Editing a nanobody against an N-acetyltransferase, round by round

The target, an N-acetyltransferase from Oscillospiraceae (possibly one domain of it): MNMVTLKPAGLEDAEALLAVQKLAFNALLEKYQDYDTNPAMELLSNLRRKLSERDYYFILLDGREVGYVGVKHTESALHITPIGIMPECQGRGVGHKAMLLLEELYPENQRWSLGTILQEPGLCRFYESLGYRRTGEVTNIRPGMDEVGYEKVIEREKG
The starting binder, a nanobody of 123 residues: QVQLQESGGGLVQAGGSLRLSCTASGRTFSRYVMGWFRQAPGKDREFVAAILASGRITDNAGSVKGRFTISRDNAKNTVYLQMNSLKPEDTAVYYCAAFEPGGYSLRTDFDYWGQGTQVTVSS

Predicted complex (target, then binder):
């Protein structure tokens, strides 16, 4: 069984993190041509700033960096923005395991949120299978591409 | 780093119009997603509208749909909110906001915020 782990990323990792981000999102950039928003268009300087303000993790598969996840702390939730897995590792349960591991890293948090692409039913089903529900927020990014909002409330019990 | 400054707020009679402006200091304005939010007394901050670097406009919040129009002038590093057919319910502090490409969360990825401008609509 391939082992999925999370490794915190810091400022010293910015170039490696950006490289993983570009690989993870390039196919969506080609499909939607969303140059104004797509993570593959992010400049290194902006990612370095975000590394100082947000929590980032590499997603490792047997010690290899195959993806990443960013977490922004908001007043009402921990917001995932974004999670990306390299194409050759998609469809193998890596993202599912990474999301569950991420929840374990924040044991006091009771609410997660994120957005995904409404027109990508595989992405929508992925988050729904993890217990996320639509918030009702939908934002048009461009023709044929809408951001749909999701949230997950976690009921915590102490042993 | 960017600093945002709103202007154009004030008192206006119901049914009237007002145009808000937001100027950005710093480089790379043409790459920013720009947005407007508002917060009425006793209420949570509400997304109003966003405009992408390309000039593409997101859907407005339902409460202002058809009445408010966002636009941008990259030569002046400025984003605007044209508010028509104003109602007393539009009374709020209006905030300009921005972020650079790197995420799809158009309502949550705004990292840069102005200080706000008051709009008061009298009946």
């Amino acid at each position: 069984m391939n082992m999925v782990t999370l490794k915190p990323a810091g400022l010293e990792d910015a170039e490696a993190l950006l490289a993983v981000q570009k690989l993870a999102f390039n196919a969506l950039l080609e499909k939607y041509q969303d140059y104004d928003t797509n993570p593959a268009m992010e400049l290194l300087s902006n990612l370095r700033r975000k590394l100082s303000e947000r929590d980032y993790y590499f997603i490792l598969l047997d010690g290899r960096e195959v993806g990443y996840v960013g977490v922004k702390h908001t007043e009402s939730a921990l917001h995932i923005t974004p999670i990306g897995i390299m194409p050759e590792c998609q469809g193998r349960g890596v993202g599912h395991k990474a999301m569950l591991l991420l929840e374990e890293l924040y044991p006091e948090n009771q609410r997660w949120s994120l957005g995904t692409i409404l027109q990508e039913p595989g992405l929508c089903r992925f988050y729904e299978s993890l217990g996320y529900r639509r918030t009702g927020e939908v934002t048009n990014i461009r023709p044929g591409m809408d951001e749909v909002g999701y949230e997950k409330v976690i009921e915590r019990e102490k042993g | 780093q960017v600093q945002l400054q709103e202007s154009g707020g004030g008192l206006v009679q119901a049914g009237g119009s007002l145009r808000l402006s937001c100027t950005a200091s710093g480089r790379t304005f043409s790459r920013y997603v720009m947005g407007w939010f508002r917060q009425a007394p006793g209420k949570d901050r509400e997304f109003v509208a966003a405009i992408l670097a390309s000039g593409r406009i997101t859907d407005n919040a339902g409460s202002v749909k058809g009445r408010f129009t966002i636009s941008r002038d990259n030569a002046k590093n400025t984003v605007y909110l044209q508010m028509n057919s104003l109602k007393p319910e539009d009374t709020a502090v209006y905030y300009c906001a921005a972020f650079e490409p790197g995420g799809y969360s158009l309502r949550t990825d705004f990292d840069y915020w102005g200080q706000g401008t008051q709009v008061t609509v009298s009946s």

Enzymes of this kind move an acetyl group from acetyl-CoA onto an amine. Residues are numbered sequentially along each chain as shown, so the nanobody numbers follow no antibody numbering scheme. The structures and the effects on binding described here are all computed, plausible estimates from a structure prediction model rather than laboratory measurements.

The site on the target combined three kinds of surface. One was greasy, formed by target residues such as Phe25, Pro39, Ile117, Ile141 and Met145. One was basic, with target Arg49, Lys50, Arg54 and Lys72. The third was a loop around target Asp36 and Thr37, next to the polar Asn38.

The starting nanobody met the site mostly with CDR3. Binder Tyr104 sat among the greasy residues and hydrogen-bonded to target Asp34 and Asn38, while binder Leu106 packed against target Thr139 and Ile141. Binder Asp109 and Asp111 formed salt bridges in the basic patch. From CDR2, binder Ser54 hydrogen-bonded to target Asp36, and from CDR1, binder Arg31 reached the backbone of target Met41 and packed on Leu43. In each round below, edits were made to the best design so far, called the reference.

The first round combined R31K, D59S and S105A. The triple variant scored far below the reference in silico, and the reference stood. Binder Arg31 had held target Met41 and Leu43, and binder Ser105 had hydrogen-bonded to target His79, while binder Asp59 only grazed Asn140. The model could not settle the variant's placement, so its new contacts are unknown. Losing the serine hydroxyl may have hurt, but the three edits cannot be separated.

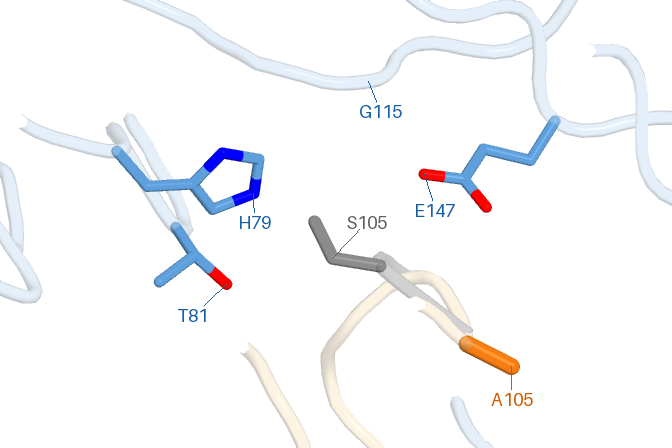
Close-up of S105A laid onto the earlier design's pose, with the old side chain gray, the new one orange and target residues, including His79 and Glu147, blue. Here and below, any dashes link polar atoms that lie close in one sampled model; the text counts only contacts that most of the models share.

The next round returned to position 105 with a single edit, S105L. It came out level with the reference in silico and was not carried forward. Serine's hydrogen bond to target His79 disappeared, and the leucine packed instead on target Gly115, Thr116 and Glu147. Nearby, binder Tyr104 lost its hydrogen bonds to target Asp34 and Asn38. A plausible reading is that the new greasy contact roughly paid for the lost polar ones.

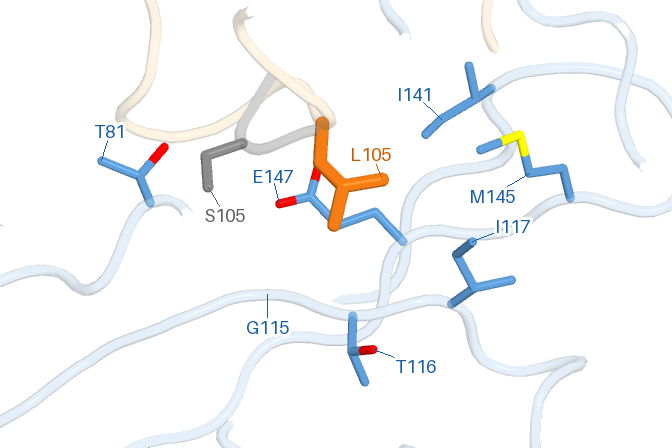
Close-up of S105L with target residues including Gly115, Thr116 and Glu147.

Then came G103H + L106H + Y112D, all in CDR3. This variant was expected to be a far weaker binder, and the reference was kept. Before the edits, the backbone of binder Gly103 bonded to that of target Thr37, Leu106 packed on target Thr139 and Ile141, and Tyr112 both packed on and hydrogen-bonded to target Arg49. No reliable placement emerged afterwards. Putting polar histidine where leucine met a greasy surface may be part of the reason, though the round cannot assign blame among the three.

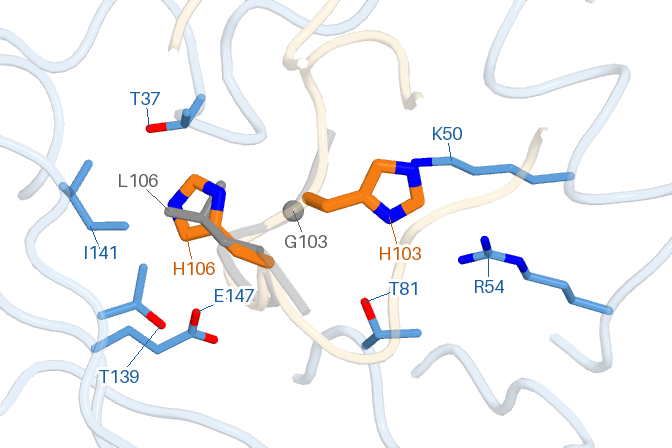
Close-up of L106H and G103H with target residues including Thr37, Thr139 and Ile141.

A single edit followed, G102Y. It underperformed the reference by a wide margin in silico and was dropped. Binder Gly102 had used its backbone to bond with target Thr37 and Lys50. Tyrosine packed on target Met41 and Glu42 instead, and those backbone bonds were gone. Binder Leu52 and Ser54 also lost contacts with target Asp36. The likely cause is size: a bulky ring replaced a residue with no side chain, and the loop seems to have shifted.

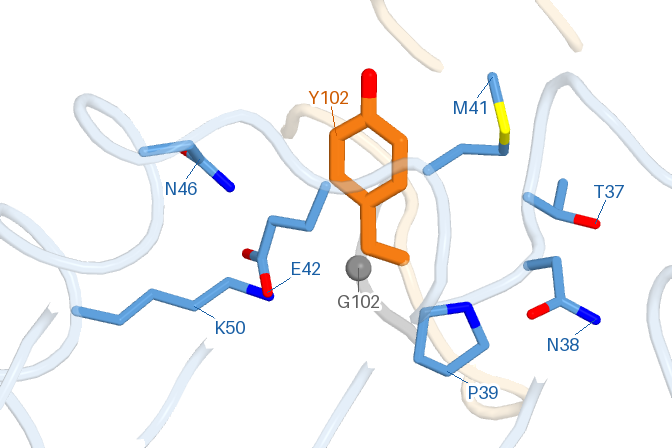
Close-up of G102Y with target residues including Thr37, Met41, Glu42 and Lys50.

The following round joined R107F, T108L and D111Q. In silico, the combination fell far short of the reference, which stayed in place. Binder Asp111 had formed salt bridges with target Arg49, Arg54 and Lys72, and glutamine kept only a hydrogen bond to Arg49. Phe107 still packed on target Glu137 but gave up arginine's hydrogen bond to Thr139, and Leu108 no longer bonded through its backbone to Lys72. Removing a negative charge from a basic patch is a reasonable suspect, but the edits were never tested apart.

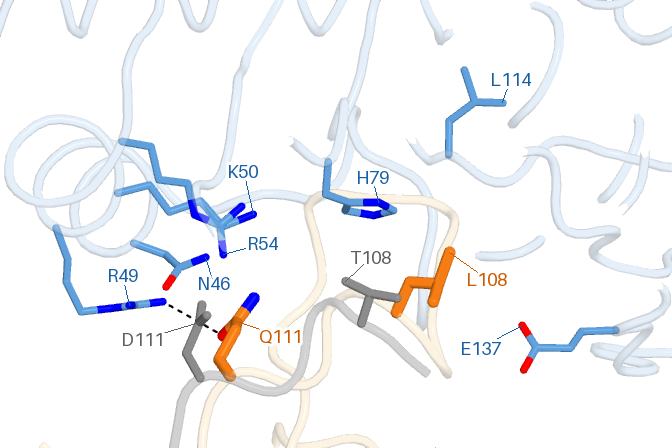
Close-up of D111Q and T108L with target residues including Arg49, Arg54 and His79.

Next, Y104F was tried alone, a change that removes just one hydroxyl group. It outperformed the reference in silico and became the new reference. The phenylalanine gave up tyrosine's hydrogen bonds to target Asp34 and Asn38 but still packed among target Phe25, Pro39, Ile117 and Met145, and it added Leu28. The probable reason is that an entirely greasy ring suits these mostly greasy surroundings better than one carrying a polar group.

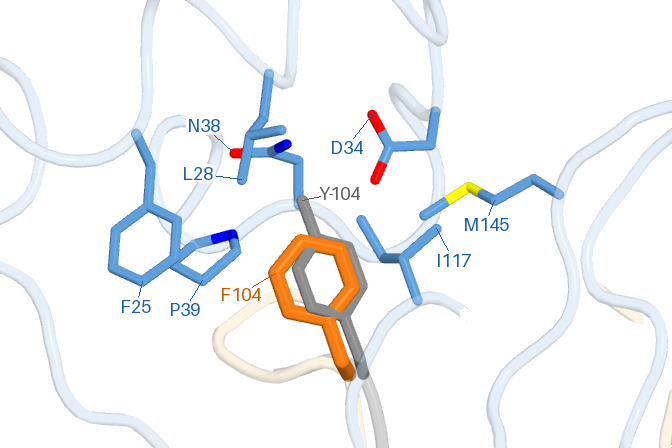
Close-up of Y104F with target residues including Phe25, Leu28, Asp34, Asn38 and Ile117.

With Phe104 in place, V33I + L106D was tested. This pair was expected to bind far more weakly, so the reference did not change. Binder Val33 had made only slight contact with target Asp36 and Thr37, whereas Leu106 packed on target Thr139 and Ile141 and used its backbone to bond with Glu147. The model gave no dependable placement for the pair. A negative charge in leucine's greasy spot is the more obvious problem, but V33I was never tried alone.

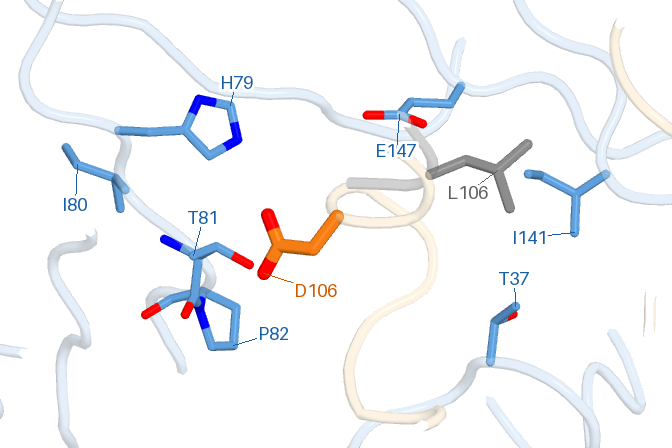
Close-up of L106D laid onto the earlier design's pose, with target residues including Ile141 and Glu147.

Another round changed CDR1 and CDR2 together with V33Q, L52F and S54N. The variant ranked far below the reference in silico and was set aside. In the reference, binder Leu52 packed on target Asp36 and Ile141, and Ser54 hydrogen-bonded to Asp36. No trustworthy pose was found for the triple variant, so the contacts do not explain the result. At most, the larger phenylalanine may have fitted poorly where leucine had been.

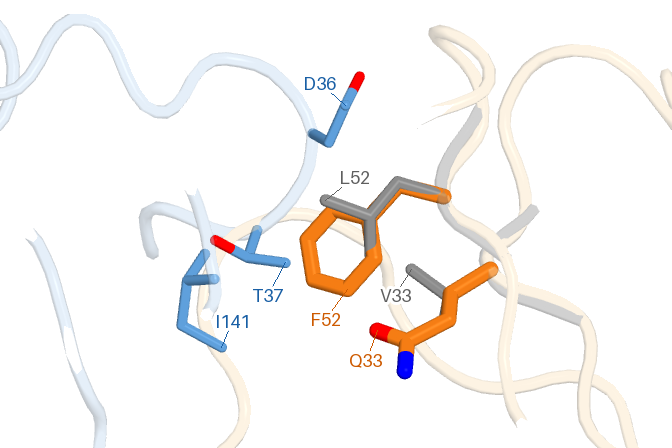
Close-up of L52F and V33Q laid onto the earlier design's pose, with target residues Asp36, Thr37 and Ile141.

D59N + L106R came next. It, too, was predicted to be a far weaker binder, and the reference held. Binder Asp59 barely met target Asn140, while Leu106 kept its packing on Thr139 and Ile141 and its backbone bond to Glu147. Once again the variant could not be placed with confidence. The long, charged arginine probably suited leucine's greasy surroundings badly, although D59N was changed at the same time.

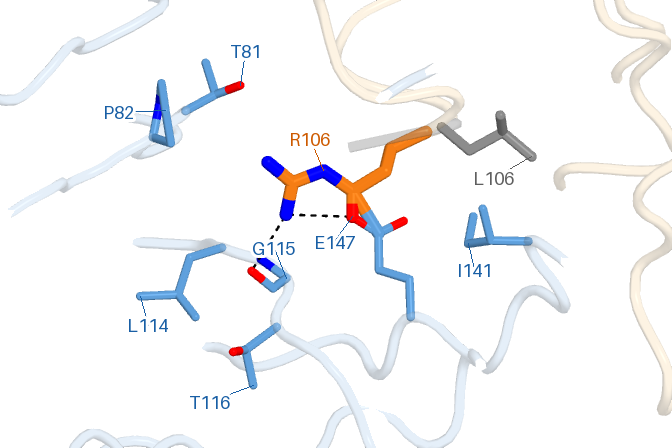
Close-up of L106R with target residues including Gly115, Thr116, Ile141 and Glu147.

The round after that combined S54Y, I57S and T108H. It matched the reference in silico, neither clearly ahead nor behind, and was not adopted. Tyr54 kept a backbone bond to target Asp36 but lost the serine's side-chain one. Ser57 only grazed target Asn140 and Ile141. His108 kept threonine's backbone bond to Lys72 and its packing on His79, and added a hydrogen bond to Glu137. Elsewhere, binder Arg56 lost its packing on target Arg142 and Pro143, so gains and losses may have offset each other.

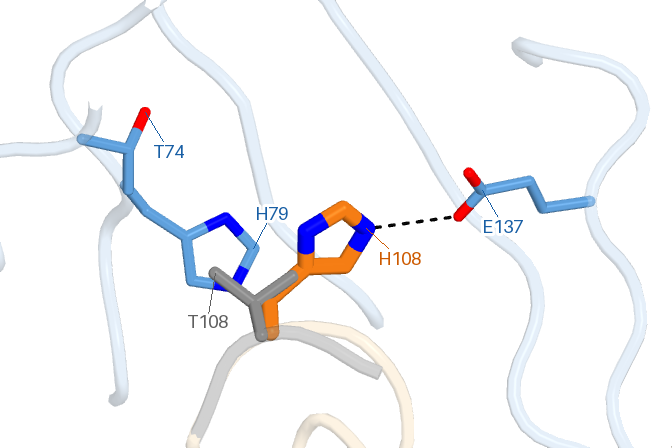
Close-up of T108H with target residues Thr74, His79 and Glu137.

Two neighboring glycines were then replaced, G102D + G103L. In silico, the pair did far worse than the reference and was rejected. Binder Gly102 had bonded through its backbone to target Lys50, and Gly103 through its backbone to that of Thr37. With both replaced, the model had no confidence in any placement. Side chains where there had been none may have crowded this tight stretch, but the data cannot say which edit mattered more.

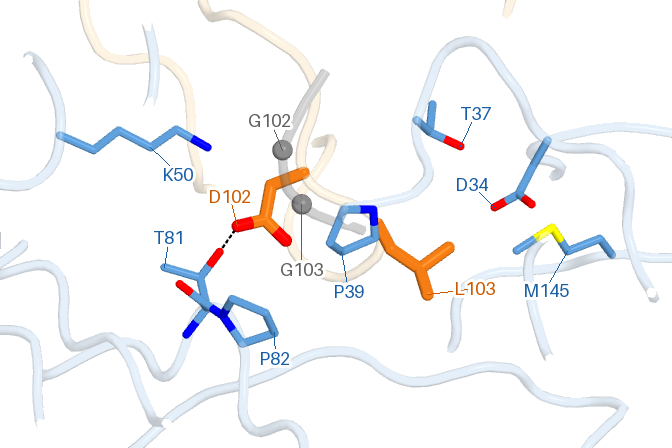
Close-up of G103L and G102D with target residues including Thr37, Pro39 and Lys50.

Position 31 was then tested alone with R31V. The variant scored far below the reference in silico and was discarded. Arg31 had packed on target Leu43, and the valine made no lasting contact with the target. Binder Ser54 also lost its hydrogen bonds to target Asp36, and Pro101 its packing there. Valine is much shorter than arginine, which probably explains the lost reach.

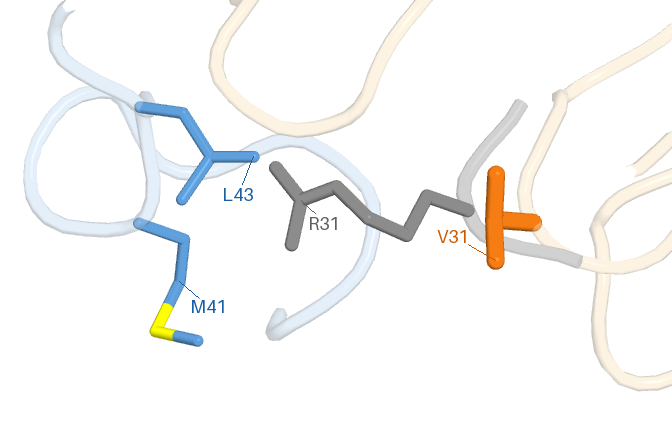
Close-up of R31V with target residues Met41 and Leu43.

The companion test was R31L, with a somewhat longer greasy side chain. It was also expected to be a far weaker binder, and the reference remained. Leucine only brushed target Leu43. The Ser54 bonds to target Asp36 were lost here as well, even though the backbones of binder Ala53 and Gly102 formed new ones there. Leucine is still shorter than arginine and uncharged, so either difference could be to blame.

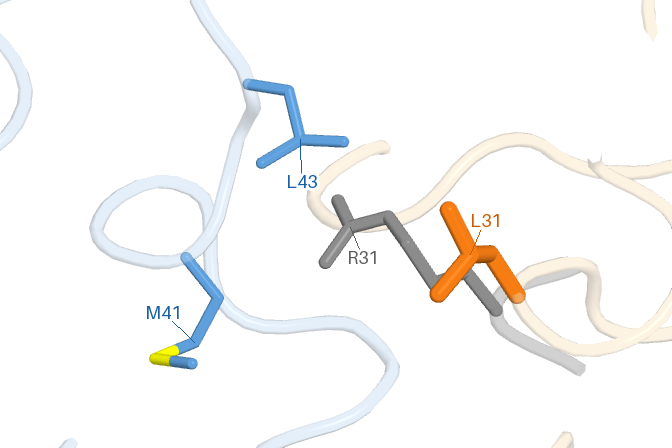
Close-up of R31L with target residues Met41 and Leu43.

The next round brought back S54Y + I57S, this time with G103N. The combination scored above the reference in silico, and all three edits were carried forward. Tyr54 again kept only a backbone bond to target Asp36, and Ser57 made no steady contact. Asn103 exchanged glycine's backbone bond with Thr37 for a hydrogen bond to target Lys50. Binder Val33 now packed on Asp36, while Arg31 lost its packing on Leu43. The polar asparagine may suit Lys50, but G103N was not tested alone.

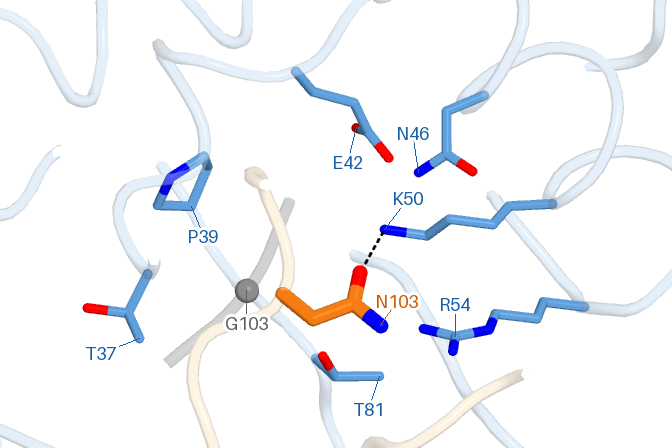
Close-up of G103N with target residues including Thr37, Lys50 and Arg54.

After that came D59S + T108H. The pair was expected to be a stronger binder than the reference and replaced it. Asp59 had made no steady contact, whereas Ser59 hydrogen-bonded to the backbone of target Asn140. His108 kept the backbone bond to Lys72 and the packing on His79, exchanging threonine's hydrogen bond to His79 for one to Glu137. Binder Tyr54 now packed on target Tyr35, and Arg56 lost a bond to Asn140. The new polar contacts may account for the gain, though the two edits were not separated.

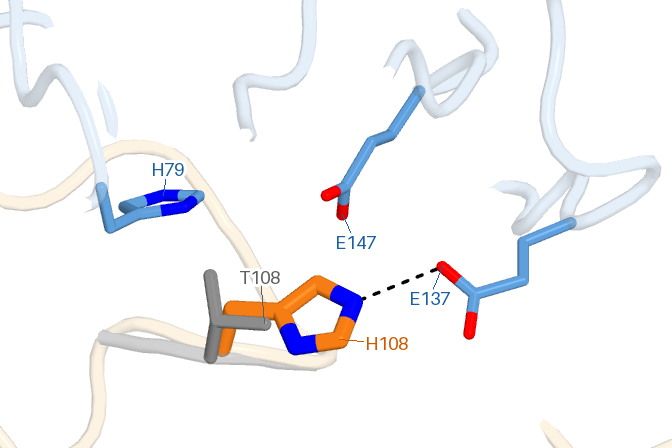
Close-up of T108H with target residues His79, Glu137 and Glu147.

That was the last round, and its design finished as the overall best, predicted to bind far more strongly than the start. It carries S54Y, I57S, D59S, G103N, Y104F and T108H: QVQLQESGGGLVQAGGSLRLSCTASGRTFSRYVMGWFRQAPGKDREFVAAILAYGRSTSNAGSVKGRFTISRDNAKNTVYLQMNSLKPEDTAVYYCAAFEPGNFSLRHDFDYWGQGTQVTVSS

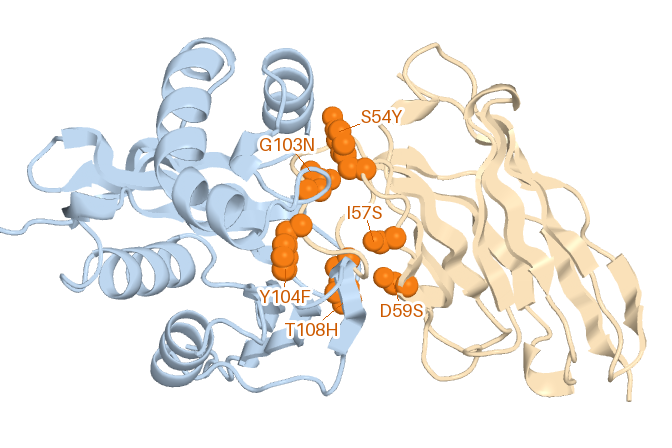
The whole final complex, with the target pale blue, the binder pale orange and the side chains that differ from the start shown as orange spheres.

Taken together, the predictions favor a binder that meets this target mainly through CDR3. Position 104 calls for a greasy aromatic ring, and phenylalanine was favored over tyrosine in a direct test. Position 106 appears to need a greasy side chain such as leucine: histidine, aspartate and arginine all accompanied large predicted losses, though always alongside other edits. Positions 109 and 111 place negative charges among target Arg49, Arg54 and Lys72, and those charges look worth keeping, although D111Q was tested only in company.

Position 102 favors glycine, since tyrosine alone was predicted to be very costly. Position 103 is less clear: asparagine appeared in a successful combination, histidine and leucine in failed ones. At position 108, histidine was tolerated in one combination and favored in another. Position 105 accepted leucine without predicted gain, so it offers some freedom.

Outside CDR3, position 31 favors arginine, because valine and leucine each failed alone, even though the final design shows arginine doing little more than packing on target Leu43. In CDR2, Tyr54 packs on target Tyr35 and Asp36, and Ser59 reaches the backbone of Asn140. Both look useful, but D59S also appeared in a failed combination, and neither was isolated. What the predictions most advise against is bulk at position 102, short greasy side chains at position 31 and, with less certainty, polar or charged groups at position 106.